# Supplementary Note: Substitutions in a Nanobody Modelled against a Cyanobacterial TNase-like Domain

## Starting design and its modelled position

The target was a TNase-like domain-containing protein from Cyanobacteriota, possibly one domain of a longer chain. The binder was a nanobody of 113 residues. Both are numbered sequentially along the chains shown, so binder numbers do not follow an antibody scheme.

Target sequence: MGRWLWVGLMVVVLGWGGPAMAAPPLLQFFDGDNFALLQNGIKTKVTLACVGTPTLEAPGGRQARRALREALWGKPLSLRVLAKDAYGRLVAEVFAEENINRALVTQGIAHVDEPFRRECAAYFPP

Starting binder sequence: DVQLVESGGGLVQPGGSLRLSCAASESTFSGYSMAWYRQGPGEQRELVAVIRKGGDTFYADSVKGRFTISRDNAKNMVYLLMSNLRPEDTAVYYCNRAGGDPWGQGTQVTVSS

Folding the sequences together gives this model.
Amino acid sequence: MGRWLWVGLMVVVLGWGGPAMAAPPLLQFFDGDNFALLQNGIKTKVTLACVGTPTLEAPGGRQARRALREALWGKPLSLRVLAKDAYGRLVAEVFAEENINRALVTQGIAHVDEPFRRECAAYFPP
Amino acid sequence: DVQLVESGGGLVQPGGSLRLSCAASESTFSGYSMAWYRQGPGEQRELVAVIRKGGDTFYADSVKGRFTISRDNAKNMVYLLMSNLRPEDTAVYYCNRAGGDPWGQGTQVTVSS
Repeated sequence: MGRWLWVGLMVVVLGWGGPAMAAPPLLQFFDGDNFALLQNGIKTKVTLACVGTPTLEAPGGRQARRALREALWGKPLSLRVLAKDAYGRLVAEVFAEENINRALVTQGIAHVDEPFRRECAAYFPP
Repeated sequence: DVQLVESGGGLVQPGGSLRLSCAASESTFSGYSMAWYRQGPGEQRELVAVIRKGGDTFYADSVKGRFTISRDNAKNMVYLLMSNLRPEDTAVYYCNRAGGDPWGQGTQVTVSS
């Protein structure tokens, strides 16, 4: 029971310590900081915690969506959920071999989102 | 450069309403969470409301249920609809993005009988 909680919200692609996998989740990308997991007919929307990217129509928006897709595609994912909004969307840190939220900031694709500064202190440089 | 202008403040009676507006440059606005802050006399500036680019909102407990933040991404505008105003809402209200760039002059809201 405790073994499948060490990664927070699990991704079913690899099935570490879990039951046999049904189908892996599909990923749908909306922009550079918003995507969805589709699994077993259930759509779970995720927004990257602590960061933001340009709107899709603004300069750099399509580049940011492409960067997010490339960062997550084909990799085992795990989520550390910080909050859930009023519509059930997860506000989360996303891990795909590394912390993707932070990686996008390092690449200049995303910026740090200051209104969540207390929860996001680890995203600011030392 | 950060460029933003707050407007819509004024003198209002307790129980009244005001709508604040914030016009921002695209470089200030696009992709950022936008927020309203306020600073009362002799007080520190405090966060009032936040809206993420996708429309998710957060409110300080003191204003929840009375204030509504909204944004128009096509016009780079942020709004704060304040309802059921009280004397403790008296402050200079500031709009800004996350990251704490230079502050504008703000817009004064005074709630007085």

All structures and outcomes here were calculated from models of the interface; none was measured at the bench.

In the starting model, CDR2 supplied most of the contacts. Binder K53 formed salt bridges with target D31 and D33 and hydrogen bonds around T53 and P54. R52 paired with target D113 and lay against F116, V50 rested on P115, and D56 paired with R89 while sitting close to the like-charged D85. In CDR1, the backbone of G31 hydrogen-bonded to target H111, Y32 stacked against the same histidine, and S33 hydrogen-bonded to D113. CDR3 contributed mainly A98, placed against D113, E114 and P115. This design was the first baseline.

## 1. G31E/S33E/R52K

The mutant carrying G31E, S33E and R52K came out behind the baseline in the prediction, and the baseline was kept. S33 had hydrogen-bonded to target D113, and R52 had formed a salt bridge with it. The model gave no reliable placement for the new side chains. Two added acids near an acidic residue probably brought repulsion, although the three effects cannot be separated.

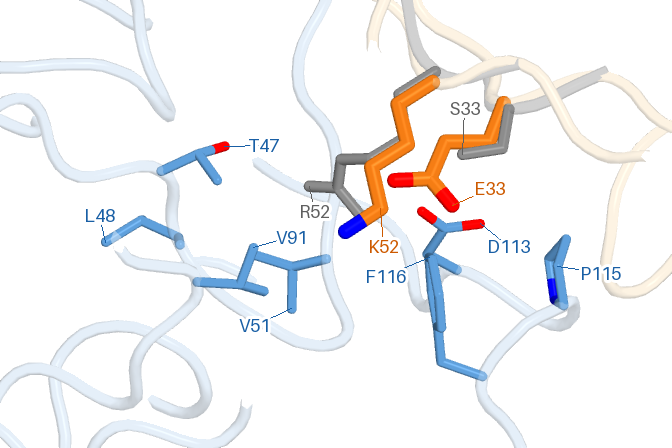
R52K and S33E laid onto the earlier design's pose, with the old side chains gray, the new ones orange and target residues including D113, P115 and F116 blue. The close-ups each come from a single predicted structure, whose polar contacts are dashed; the text follows the consensus of the predictions, so the two can differ.

## 2. G99K/D101N

With G99K and D101N in CDR3, the mutant fell behind in the prediction and was not carried forward. G99 had only grazed target E114, and D101 had no steady partner, so little was lost on paper. Lysine's charge should suit E114, and the old contacts do not explain the result.

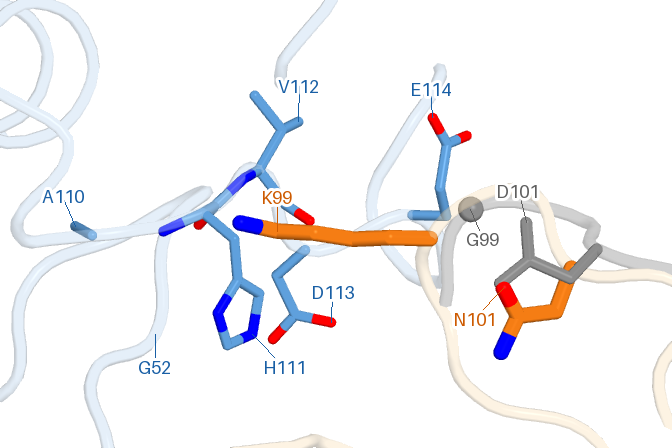
G99K and D101N laid onto the earlier design's pose, near target residues H111, D113 and E114.

## 3. S30G/Y32A/D56E

The S30G, Y32A and D56E mutant also came out behind, leaving the baseline unchanged. Y32 had been the aromatic partner of target H111, and alanine is too small to replace that surface, which may have contributed. D56E kept the negative charge that faced both R89 and D85, while S30 had made only marginal contacts. No trustworthy new arrangement was available to divide the loss among them.

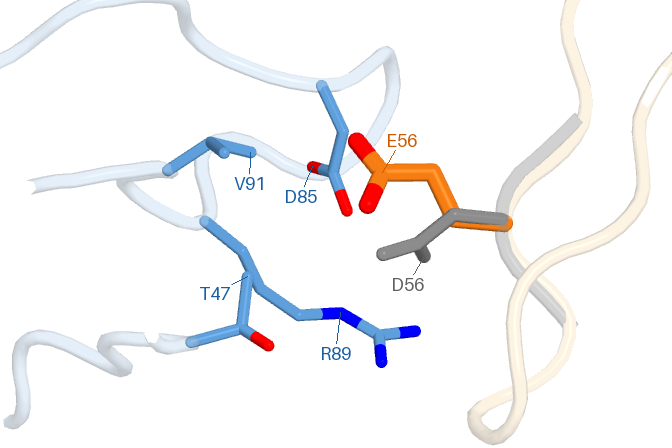
D56E laid onto the earlier design's pose, with target residues T47, D85, R89 and V91.

## 4. V50S/K53R/A98S

Combining V50S, K53R and A98S put the mutant behind in the prediction; none of the three was retained. V50 and A98 had both rested on target P115, and serine is more polar at each position, a plausible weakness against proline. K53R preserved the positive charge facing D31 and D33, but its new contacts could not be modelled with confidence.

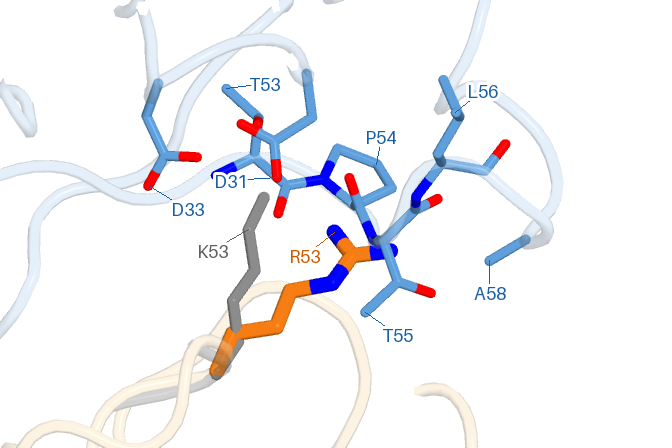
K53R laid onto the earlier design's pose, near target residues D31, D33, T53 and P54.

## 5. S33Y/K53R

The prediction placed the S33Y and K53R mutant behind the baseline, which stood. S33 was a small residue hydrogen-bonded to target D113; tyrosine is much bulkier and may have fitted poorly there. The lysine-to-arginine change again kept the charge at position 53, and its share of the loss was unresolved.

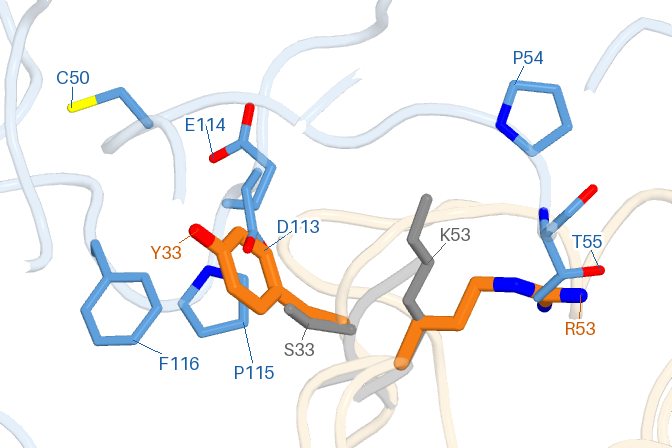
K53R and S33Y laid onto the earlier design's pose, with target residues including T55, D113 and P115.

## 6. S33G/K53N

S33G and K53N together came out behind, and the earlier residues were kept. Glycine has no side chain with which to replace serine's hydrogen bond to target D113. Asparagine is uncharged, so it could not restore lysine's salt bridges with D31 and D33. Both losses fit the result, but the pair does not show which mattered more.

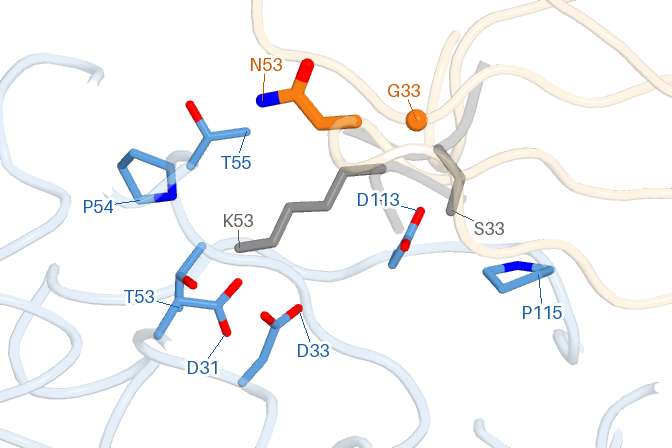
K53N and S33G, with target residues D31, D33, T53 and D113.

## 7. S33L

S33L, tested alone, came out behind in the prediction, so serine stayed in the baseline. Here the loss belonged to a single substitution. Leucine's nonpolar side chain cannot make the hydrogen bond that serine had made to target D113, which probably counted against it, although its own placement was uncertain.

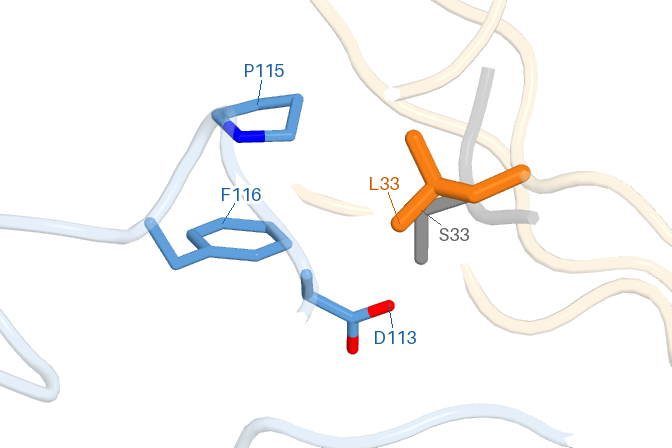
S33L, with target residues D113, P115 and F116.

## 8. S30Y/S33R

The mutant with S30Y and S33R was behind as well, and the baseline did not move. Arginine's positive charge might have been expected to suit target D113, yet it is far larger than the serine it replaced. Crowding by two large side chains in CDR1 is a possible reason, but no dependable pose confirmed it.

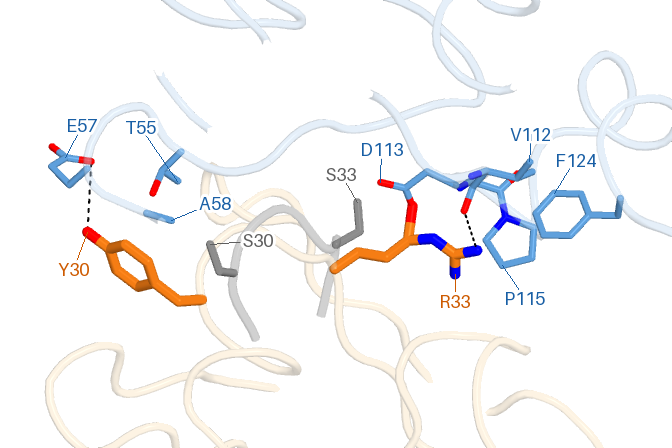
S33R and S30Y, with target residues including T55, D113, E114 and P115.

## 9. G31H/Y32A/D56I

G31H, Y32A and D56I gave a mutant that came out behind; the baseline remained in place. The substitutions removed the aromatic ring next to target H111 and the acid paired with R89. Losing that ring is a plausible cost, as isoleucine's loss of charge may be, but the combination isolates neither.

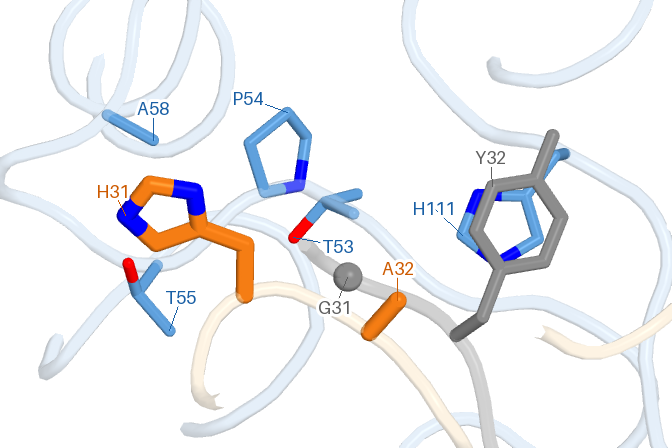
G31H and Y32A, near target residues T53, P54, T55 and H111.

## 10. R52I/A98Y

Replacing R52 with isoleucine and A98 with tyrosine left the mutant behind in the prediction, and both substitutions were dropped. Isoleucine has no charge with which to keep the salt bridge to target D113, a likely disadvantage. Tyrosine was also much larger than the alanine that had rested on D113, E114 and P115, so the loss could not be assigned to one site.

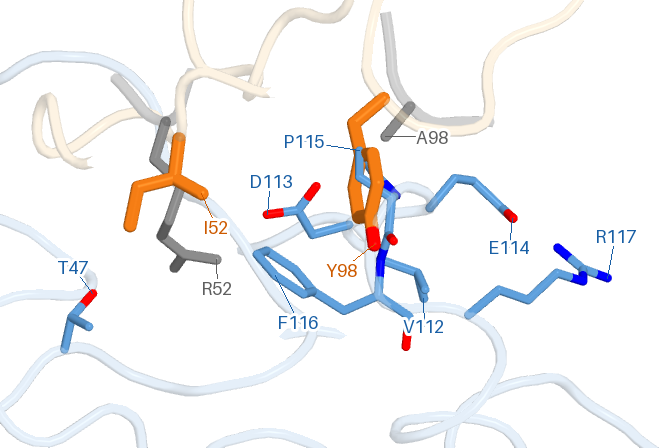
A98Y and R52I laid onto the earlier design's pose, with target residues including D113, E114, P115 and F116.

## 11. D56M/A98G/D101N

The D56M, A98G and D101N mutant came out far ahead in the prediction, and all three substitutions entered the new baseline. M56 gave up the salt bridge with target R89 but lay against D85 and V91, removing a negative charge from beside D85. G98 kept only a faint contact with E114, and N101 still had no steady one. The whole pose shifted, bringing binder A35 against P115. Relief of the like-charge clash may have helped, but the gain belongs to the combination.

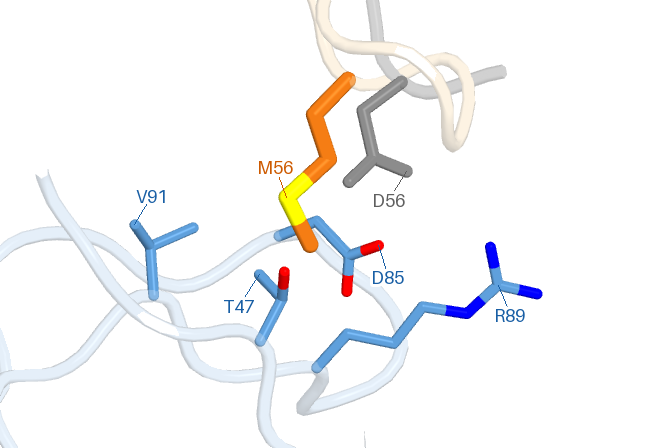
D56M, with target residues T47, D85, R89 and V91.

## 12. R52K/G99K

Adding R52K and G99K put the mutant ahead, and both were carried forward. K52 retained the salt bridge with target D113 and the contact with F116, gained packing on T47, and lost arginine's hydrogen bond to the backbone of L48. K99 lay against E114, while its backbone formed a hydrogen bond to the same residue. Lysine's positive charge suits that acidic neighbor, a possible part of the gain, though the two substitutions were not tested apart here.

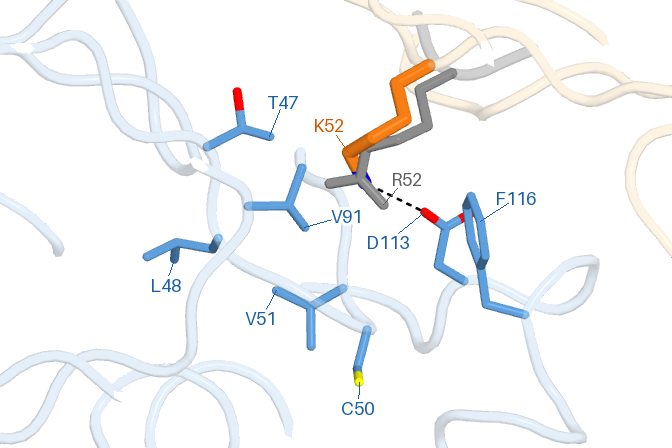
R52K, with target residues including T47, L48, D113 and F116.

## 13. K53R/G54A

K53R and G54A came out behind this baseline and were not adopted. R53 kept the salt bridges with target D31 and D33 and packed on T55, but the hydrogen bonds lysine had made around T53 and P54 were gone. A54 made only weak contacts with N34, T47 and R89. The lost hydrogen bonds may explain part of the deficit; charge alone did not preserve the full lysine interaction.

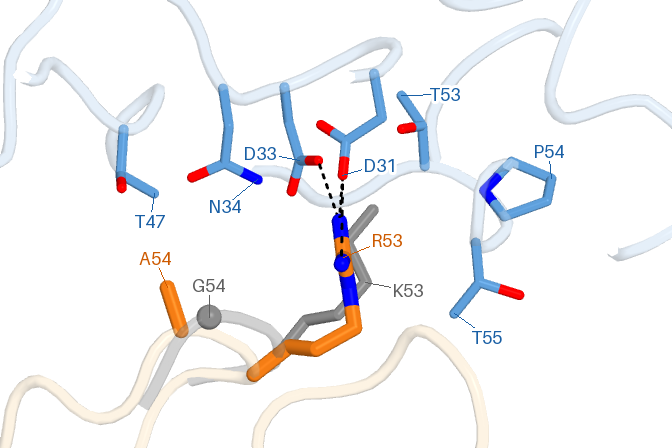
K53R and G54A, with target residues including D31, D33, T53 and P54.

## 14. G54N

The single substitution G54N came out ahead in the prediction and joined the baseline. Where G54 had only skimmed target R89, N54 packed on T47 and its backbone hydrogen-bonded to R89. Asparagine's added side chain offered surface that glycine lacks, a likely source of the gain.

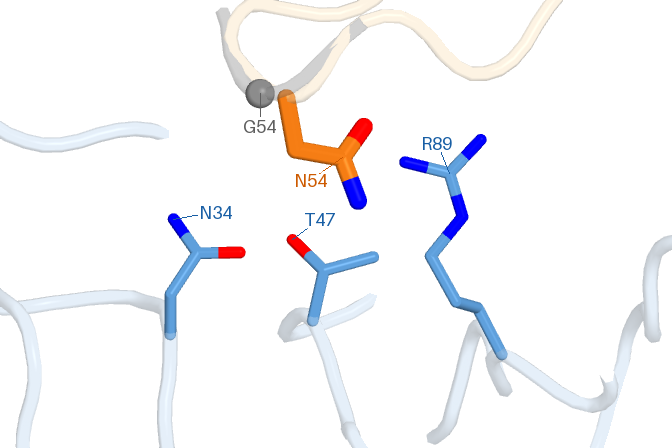
G54N, with target residues N34, T47 and R89.

## 15. G31S/K52R/G55D

The G31S, K52R and G55D mutant came out behind, so the baseline kept G31, K52 and G55. There were local gains: S31 packed on target P54 and hydrogen-bonded to the backbone of T55, while R52 kept its salt bridge with D113 and bonded to the backbone of L48 and V51. Elsewhere, S30 lost its hydrogen bond to T55, N54 its packing on T47, and F58 its contact with A83. Those losses may have outweighed the gains.

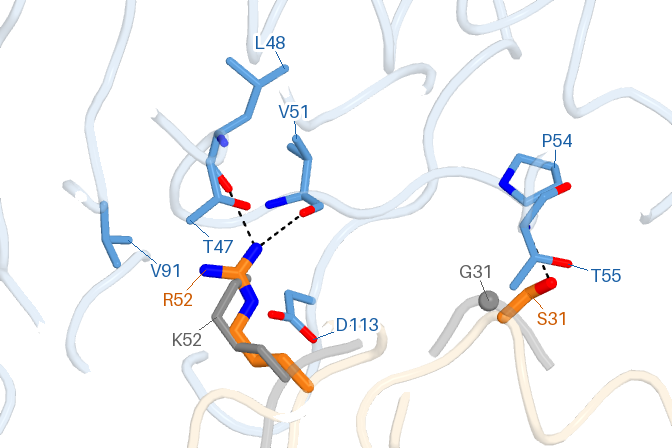
K52R and G31S, with target residues including T47, L48, P54, T55 and D113.

## 16. Y32G/V50L

Y32G and V50L sent the mutant far behind, and neither was kept. G32 lost the aromatic contact with target H111 and only brushed T53. L50 stayed against F116 but no longer touched P115. The pose moved, and the contacts of A35 with P115 and K52 with F116 disappeared. Losing the tyrosine ring probably contributed, though V50L was changed at the same time.

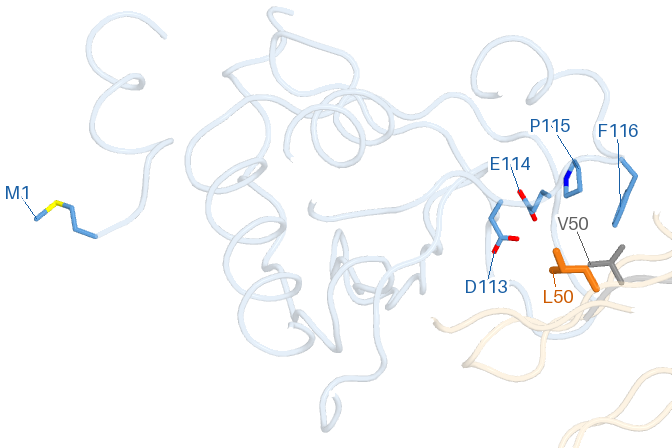
V50L, with target residues M1, D113, E114, P115 and F116.

## 17. S33Y/F58T

S33Y and F58T also left the mutant far behind the unchanged baseline. F58 had packed on target W4, A83 and F116; threonine is smaller and has no aromatic ring, so it likely covered less of that nonpolar patch. S33Y also replaced the serine bonded to D113, leaving the blame shared.

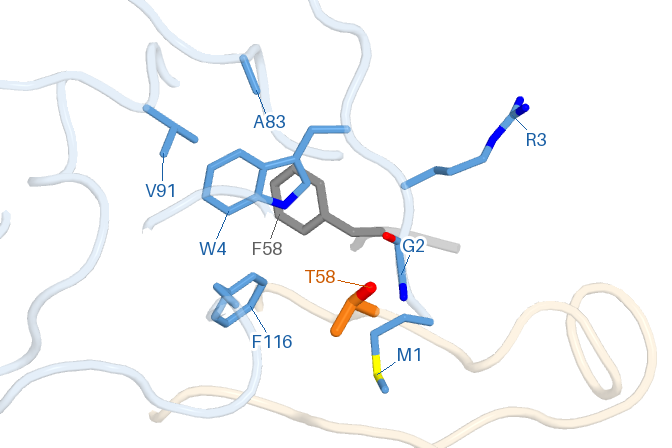
F58T, with target residues including M1, W4, A83 and F116.

## 18. M56D/F58S

With M56D and F58S, the mutant was far behind in the prediction, and M56 and F58 were retained. Aspartate restored a negative charge near target D85 and removed methionine's packing on D85, R89 and V91. Serine took away the aromatic surface facing W4, A83 and F116. Both changes plausibly hurt, but their effects were not separated.

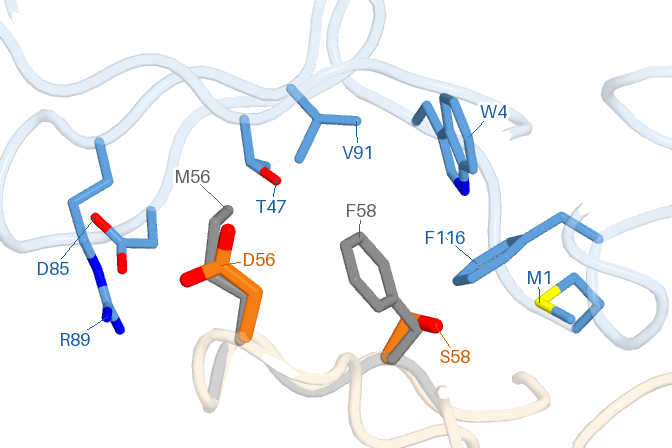
F58S and M56D laid onto the earlier design's pose, with target residues including W4, D85, R89 and F116.

## 19. A35V

A35V alone came out behind, and alanine was kept. V35 still packed on target P115, but N54 lost its contact with T47, and the backbone hydrogen bond from K99 to E114 vanished. The larger side chain may have disturbed the fit beyond its own position.

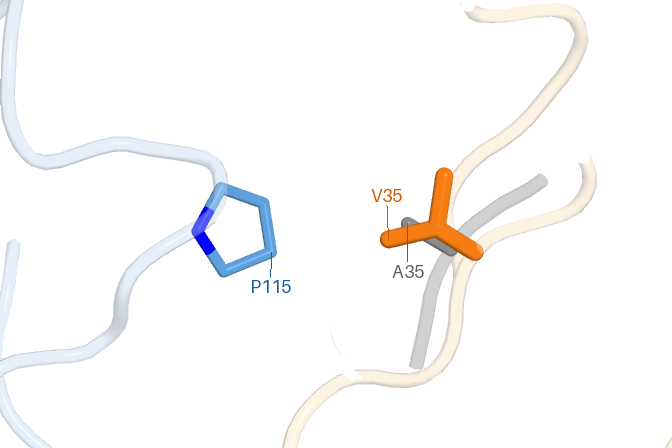
A35V, with target residue P115.

## Final design and what the target favors

The best design overall was the G54N mutant, which combined R52K, G54N, D56M, A98G, G99K and D101N. It came out far ahead of the starting design in the prediction, with a confidently modelled interface.

Final binder sequence: DVQLVESGGGLVQPGGSLRLSCAASESTFSGYSMAWYRQGPGEQRELVAVIKKNGMTFYADSVKGRFTISRDNAKNMVYLLMSNLRPEDTAVYYCNRGKGNPWGQGTQVTVSS

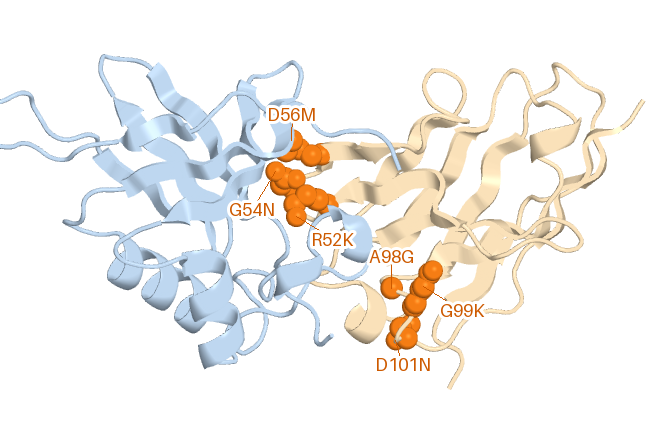
The whole final complex, with the target pale blue, the binder pale orange and the side chains that differ from the start shown as orange spheres.

The predictions favor a CDR2 that combines positive charge with nonpolar surface. Lysine at 53 suits target D31 and D33 and also reaches T53; every mutant with arginine or asparagine there came out behind, always alongside other changes. A positive residue at 52 suits D113, with lysine present in the best design. Asparagine at 54 has the clearest support, having been tested alone.

Methionine at 56 and phenylalanine at 58 appear to suit the surfaces around V91 and around W4, A83 and F116. An acid at 56 is best avoided beside D85, though it was never tested alone.

In CDR1, the predictions favor small, polar S33 near D113, aromatic Y32 against H111 and compact A35 beside P115. All replacements tried at 33 came out behind, with leucine the only one isolated. In CDR3, lysine at 99 beside E114 is favored only in context: it was behind in the first baseline and ahead, paired with R52K, in a later one. The contributions of G98 and N101 remain unresolved.